# A nanobody interface with the Vibrio protein YjcF

The site on YjcF, a putative N-acetyltransferase from Vibrio, poses a mixed chemical problem. A nonpolar patch of tryptophan, methionine and proline lies among charged side chains and exposed loop backbone, so a binder must cover it while accommodating its polar neighbors. All structures and outcomes here came from prediction, and no binding was measured experimentally.

Target sequence, possibly a single domain: MNLHMLTTDFNDKYAPWIRMVRDTVFVEEQGIAPSLEHDGLDDRAQHSLIFVEGQPVATGRVLADGHIGRVAVIASFRGCGMGMKVVCSLINVAKKKGYARAYLGAQCSAIGFYKKLGFSCYGERFIEAGIEHQAMEYSLI

Starting nanobody: QVQLQESGGGLVQAGGSLRLSCAASGSSISGYGAGWYRQAPGKQREFVAISYRRSTYYAGSVKGRFTISRDNAKNTVYLQMNSLEPEDTAVYYCNVRYGPDEYWGQGTQVTVSA

Here is the predicted structure of the unmutated complex.
Amino acid sequence: MNLHMLTTDFNDKYAPWIRMVRDTVFVEEQGIAPSLEHDGLDDRAQHSLIFVEGQPVATGRVLADGHIGRVAVIASFRGCGMGMKVVCSLINVAKKKGYARAYLGAQCSAIGFYKKLGFSCYGERFIEAGIEHQAMEYSLI
Amino acid sequence: QVQLQESGGGLVQAGGSLRLSCAASGSSISGYGAGWYRQAPGKQREFVAISYRRSTYYAGSVKGRFTISRDNAKNTVYLQMNSLEPEDTAVYYCNVRYGPDEYWGQGTQVTVSA
């Protein structure tokens, strides 16, 4: 299996590929409204993107304040560690950029996943896009 | 290695239409993302449209006016450009991508007169 992972700005070269993964997972599979998925912050974020055999299969982003979000893995590639690779690459980018922490709102079904990566729960649960989330964080300093 | 040759550019009046073609040779592009970028005088090259499998994506400035299509049997990608405006004047480049690997054509000039 030929896997290629990169981190990138949201430039014209890679943005369409990132959008393909996110649209497939969040809009088509999960039914999230496109207006909620496209929040205008992508241009100010660093992104992770994985290709397998030329297919875009996983992505995620990190904002300058350390917010990790939009973590998506194509269904047929789940259970193969792709989400972990994405989050780890974003943590590495955040460290390289000097961010103080990484944090995210985990869907409640994904809390165990982020705990295995070293995130801790903090703050209160909240609703986003009709789905309950738990705030989680990882100190980078 | 893939080689790309664009055709169909030219001079057209505002409101007019053009159809660009990009013929690929060397290898099949059926597994590739195939698309179009453009570069206006004095500006950076910008994304126009891409086709990958069943998905298409367009730059906001061309959505609803331009349509990308492809014929994998002919190893060719097309851009139908309708309702052209002077701001669409640019050199249009064909691009194909397979993961990290990408190939570009030499470009075809599109000039839209007022």

Numbering is sequential along each chain and follows no antibody scheme. Residues belong to the nanobody unless labeled as the target's. Each variant was built from and compared with the reference, the best design up to that point.

## The CDR loops at the nonpolar patch and its rim

G33L+Y52W enlarged a CDR1 glycine that grazed target W17 and a CDR2 tyrosine that lay against target W17, M20 and P56. The pair was predicted to be severely damaging. No reliable pose emerged, possibly because the added bulk crowded the patch.

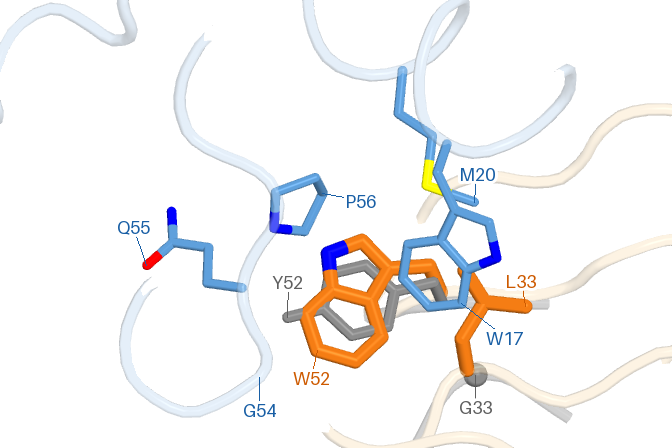
Y52W+G33L overlaid on the reference pose near target W17, M20 and P56, with old side chains gray, new ones orange and target residues blue. In every panel, a dashed line is a polar contact in that particular model; the discussion ignores those that don't recur across predictions.

G33L+G99Q replaced the same glycine and another in CDR3 that lightly touched target F51 and G54. The calculation strongly disfavored this variant and could not place it confidently. Either glycine may have provided necessary room or backbone freedom.

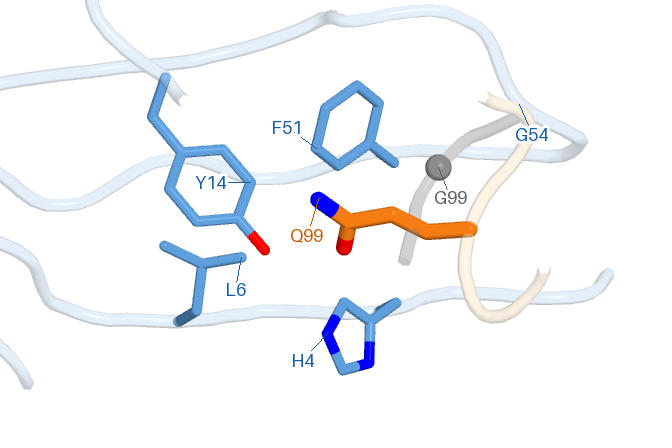
G99Q overlaid on the reference pose near target F51 and G54.

R53S+P100G shortened a CDR2 arginine resting on target Q55 and removed a CDR3 proline resting on target H4. Heavy damage was predicted, with no dependable complex. Lost packing or a more flexible CDR3 could have been responsible.

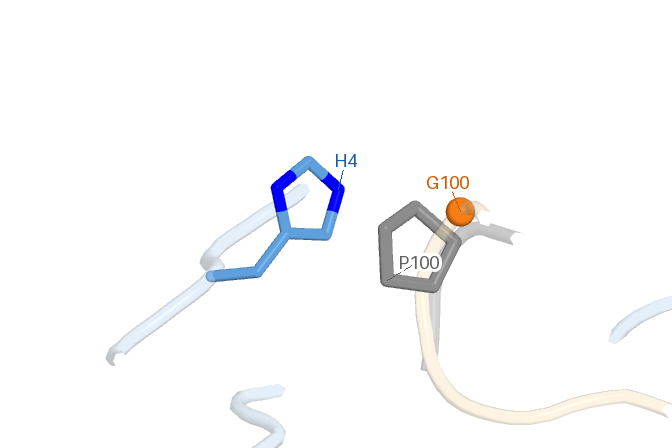
P100G overlaid on the reference pose beside target H4.

Y52I+Y98Q changed the tyrosine on the patch and a CDR3 tyrosine that packed against target E53 and G54 while hydrogen bonding to the E53 backbone. This combination was sharply disfavored. Its placement was uncertain, perhaps because neither replacement offered a broad, flat ring.

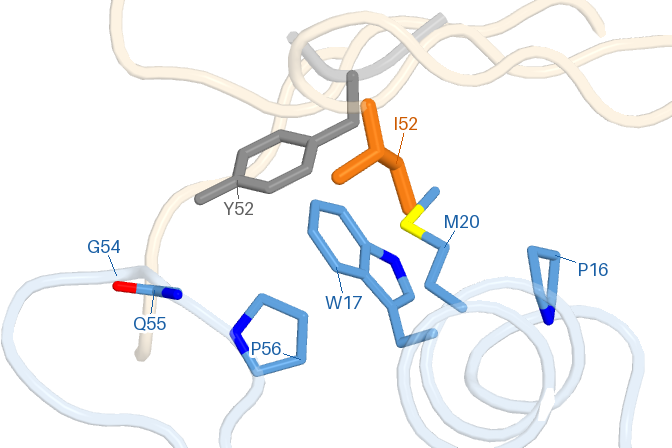
Y52I overlaid on the reference pose near target W17, M20 and P56.

In G33R+Y57F, the glycine near target W17 changed along with a CDR2 tyrosine that contacted target R19 and M20 and hydrogen bonded to target D23. The predicted damage was large, and no credible pose remained. Phenylalanine lacks the bonding hydroxyl, but the bulky arginine was an equally plausible cause.

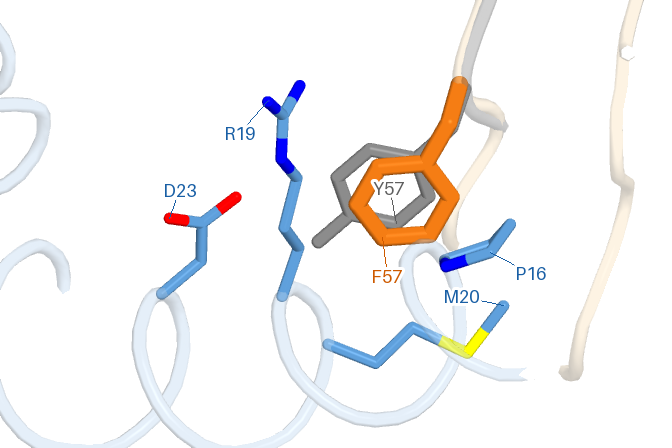
Y57F overlaid on the reference pose near target R19, M20 and D23.

## CDR3 and its pairing with CDR2

Y98R+P100I altered the CDR3 contacts with target E53, G54 and H4. The calculation weighed heavily against it and found no trustworthy arrangement. Arginine might have complemented target E53, but any such benefit apparently failed to offset replacing both rings.

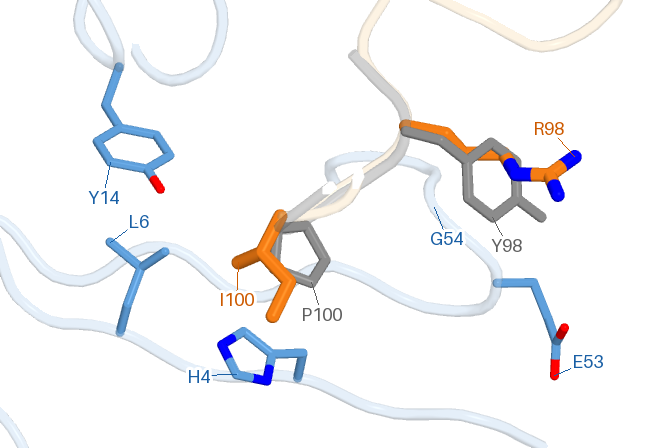
Y98R+P100I near target H4, E53 and G54.

Y52G+E102D removed the side chain over target W17, M20 and P56 and shortened the CDR3 glutamate that formed a salt bridge with target K13. It was predicted to be very damaging. The pose was unresolved, and either an uncovered patch or the shorter reach of aspartate could have contributed.

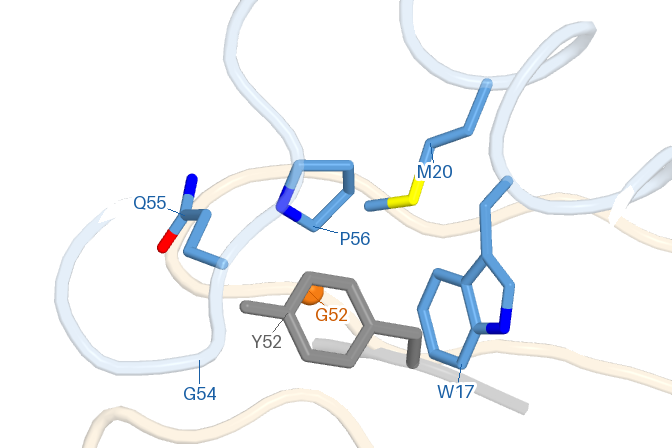
Y52G near target W17, M20 and P56.

Y52N+R97L changed that same tyrosine and a CDR3 arginine that packed against target K13, Y14 and W17, close to the lysine's like charge. The calculation favored this variant, which became the reference. In a shifted pose, N52 and L97 both touched target W17, and N52 and the G31 backbone hydrogen bonded to target Q55. S55 reached target M20, while a salt bridge from framework R45 to target D12 appeared as Y37 and F47 lost contacts there. Relief of charge repulsion was a plausible explanation, although neither mutation was tested alone.

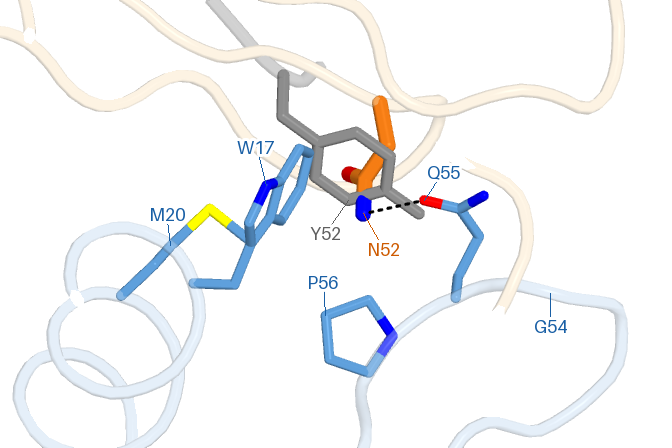
Y52N near target W17, M20 and Q55.

## Contacts around the target's strand and turn

G33A+Y98R added a methyl group where glycine skimmed target W17 and Q55, and replaced the tyrosine lying on target E53 and G54. Substantial damage was predicted. No convincing pose was found, consistent with either a tight space at position 33 or a need for the ring at 98.

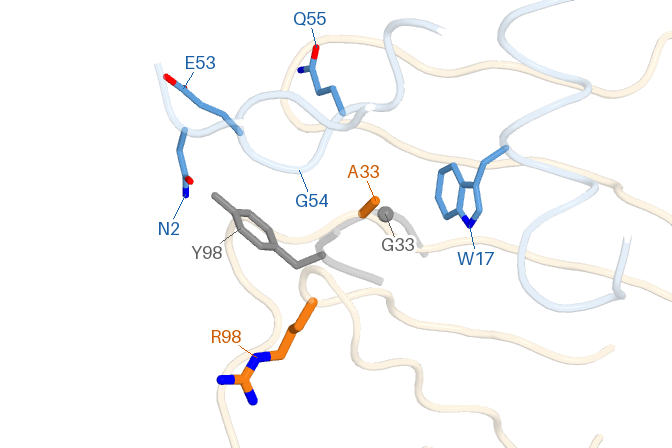
Y98R+G33A near target W17, E53, G54 and Q55.

N52Y+S55F put aromatic rings in place of the asparagine contacting target W17 and Q55 and the CDR2 serine touching target M20. The pair was strongly disfavored. The complex could not be modeled reliably, so the rings may have been incompatible with this reference's shifted pose.

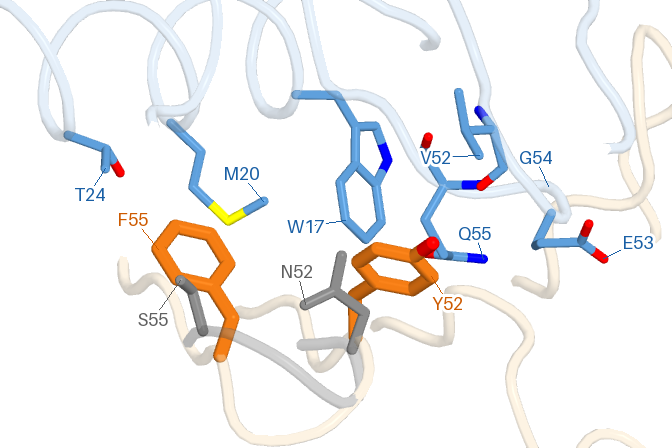
N52Y+S55F overlaid on the reference pose near target W17, M20 and Q55.

R54W+Y57D changed a CDR2 arginine that brushed target Q55, P56, V57, I74 and F77, and the tyrosine bonded to target D23. This variant was predicted to be highly damaging. W54 packed against target Q55, V57 and F77, and S55 gained a hydrogen bond to target T24. However, D57 sat close to the like-charged target D23, and the R45 salt bridge disappeared. These electrostatic costs may have outweighed the new packing.

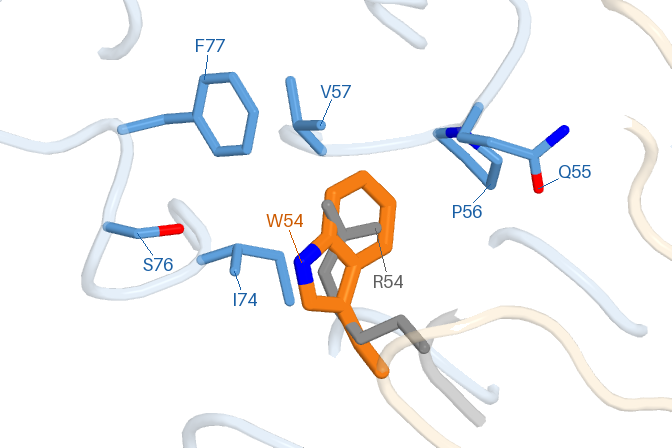
R54W near target Q55, V57 and F77.

G33Q+N52L changed two residues near target W17 and Q55, including the asparagine hydrogen bonded to the latter. The calculation disfavored it by a wide margin, leaving no secure pose. Leucine could not preserve that bond, and glutamine may have been too large for position 33.

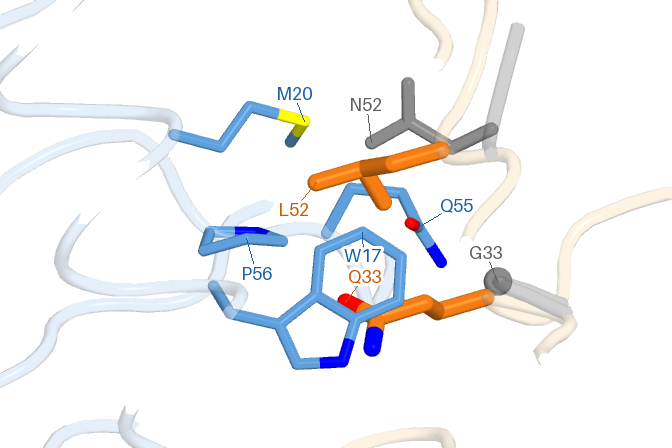
N52L+G33Q overlaid on the reference pose near target W17 and Q55.

G31D+G33L replaced the CDR1 glycine whose backbone bonded to target Q55 and the one grazing target W17 and Q55. The predicted effect was again severely damaging. L33 packed against target W17, F51, Q55 and P56, but D31 made only slight contact with target Q55, and a backbone hydrogen bond between G99 and target G54 was lost. The leucine may have gained its contacts by displacing the neighboring loops.

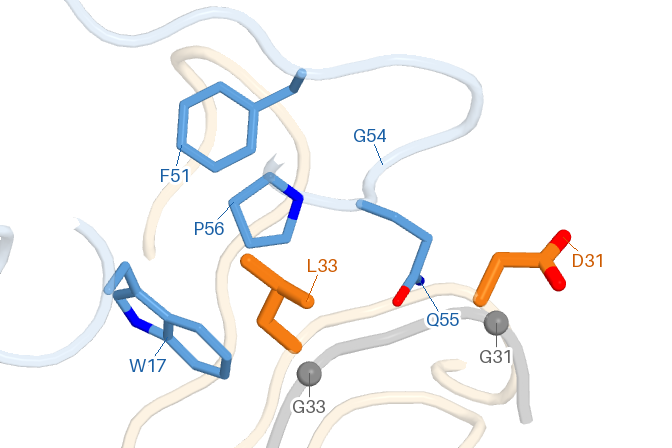
G33L+G31D near target W17, F51, Q55 and P56.

## Contacts along the target helix

S51A+L97Q changed a CDR2 serine at the edge of target W17 and the leucine packed against that residue. The pair was predicted to be advantageous and was carried forward as the reference. A51 lightly touched target W17 and M20, and Q97 hydrogen bonded to target W17, although Y57 lost its bond to target D23. An uncharged amide may have suited the indole NH without repelling target K13, but the alanine's contribution could not be separated.

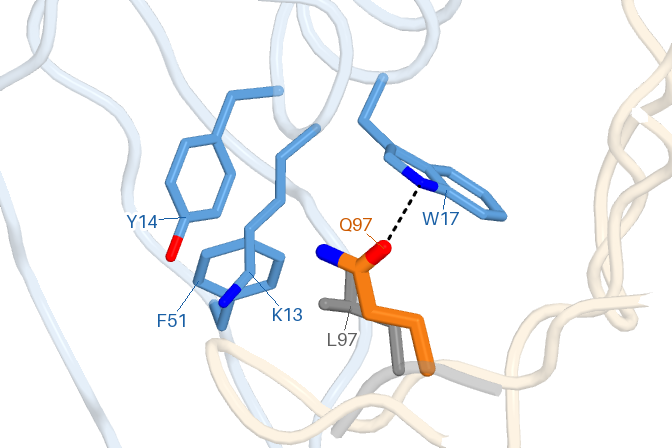
L97Q near target K13, Y14 and W17.

N52Y+S55F was then applied to this reference, where N52 still contacted target W17 and Q55, and S55 touched target M20. This time the calculation favored the pair, and it became the reference. Y52 covered target W17, M20 and P56, and F55 packed against target M20. F47 regained its contacts with target D12, and R53 rested on target Q55. The G31 bond was lost, as was the packing of I50 on target M20 and Y57 on target D23. Because the same pair had been disfavored earlier, its benefit evidently depended on A51, Q97 or both.

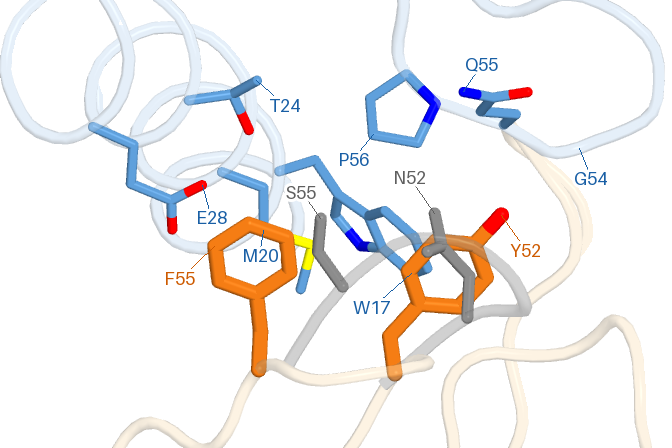
N52Y+S55F near target W17, M20 and P56.

Y57K+Y98K replaced the tyrosine on target R19 and M20, once more bonded to target D23, and the tyrosine bonded to the backbone of target E53. It was strongly disfavored, with no well-defined complex. Lysines could in principle pair with those acids, but probably could not reproduce the rings' packing.

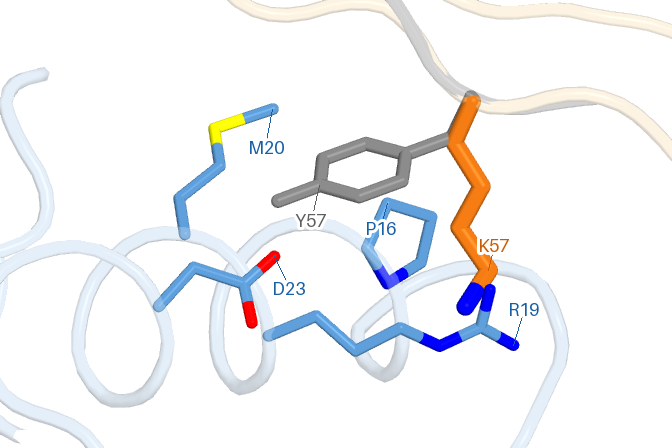
Y57K overlaid on the reference pose near target R19, M20 and D23.

## The complete interface

The best design differed from the start by S51A+S55F+R97Q, with Y52 restored. The calculation favored it greatly over the starting nanobody and modeled its interface confidently.

Final nanobody: QVQLQESGGGLVQAGGSLRLSCAASGSSISGYGAGWYRQAPGKQREFVAIAYRRFTYYAGSVKGRFTISRDNAKNTVYLQMNSLEPEDTAVYYCNVQYGPDEYWGQGTQVTVSA

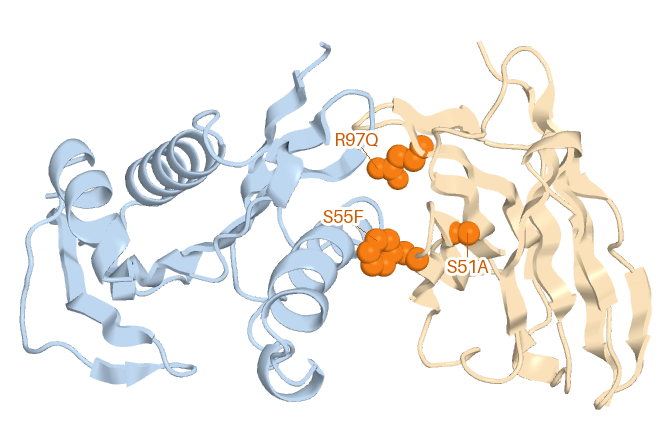
The final complex, with the target pale blue, the nanobody pale orange and side chains differing from the start as orange spheres.

The predictions favored nonpolar and aromatic coverage of target P16, W17, M20 and P56 by F47, I50, Y52 and F55, in a background containing A51 and Q97. At position 97, they favored a neutral hydrogen-bonding side chain, with glutamine engaging target W17 and the backbone of target K13.

Around the rim, the favored design kept tyrosines at 57 and 98, which combined packing with hydrogen bonds to target D23 and the backbone of target E53. E102 paired with target K13, and R54 with target E28. Y37 and F47 bonded to target D12, while P100 rested on target H4.

The predictions argued against placing like charges beside target K13 or D23, replacing Y57 or Y98, and adding any of the tested side chains at G33. These cautions rested on paired mutations, so the cost of each individual change remained uncertain.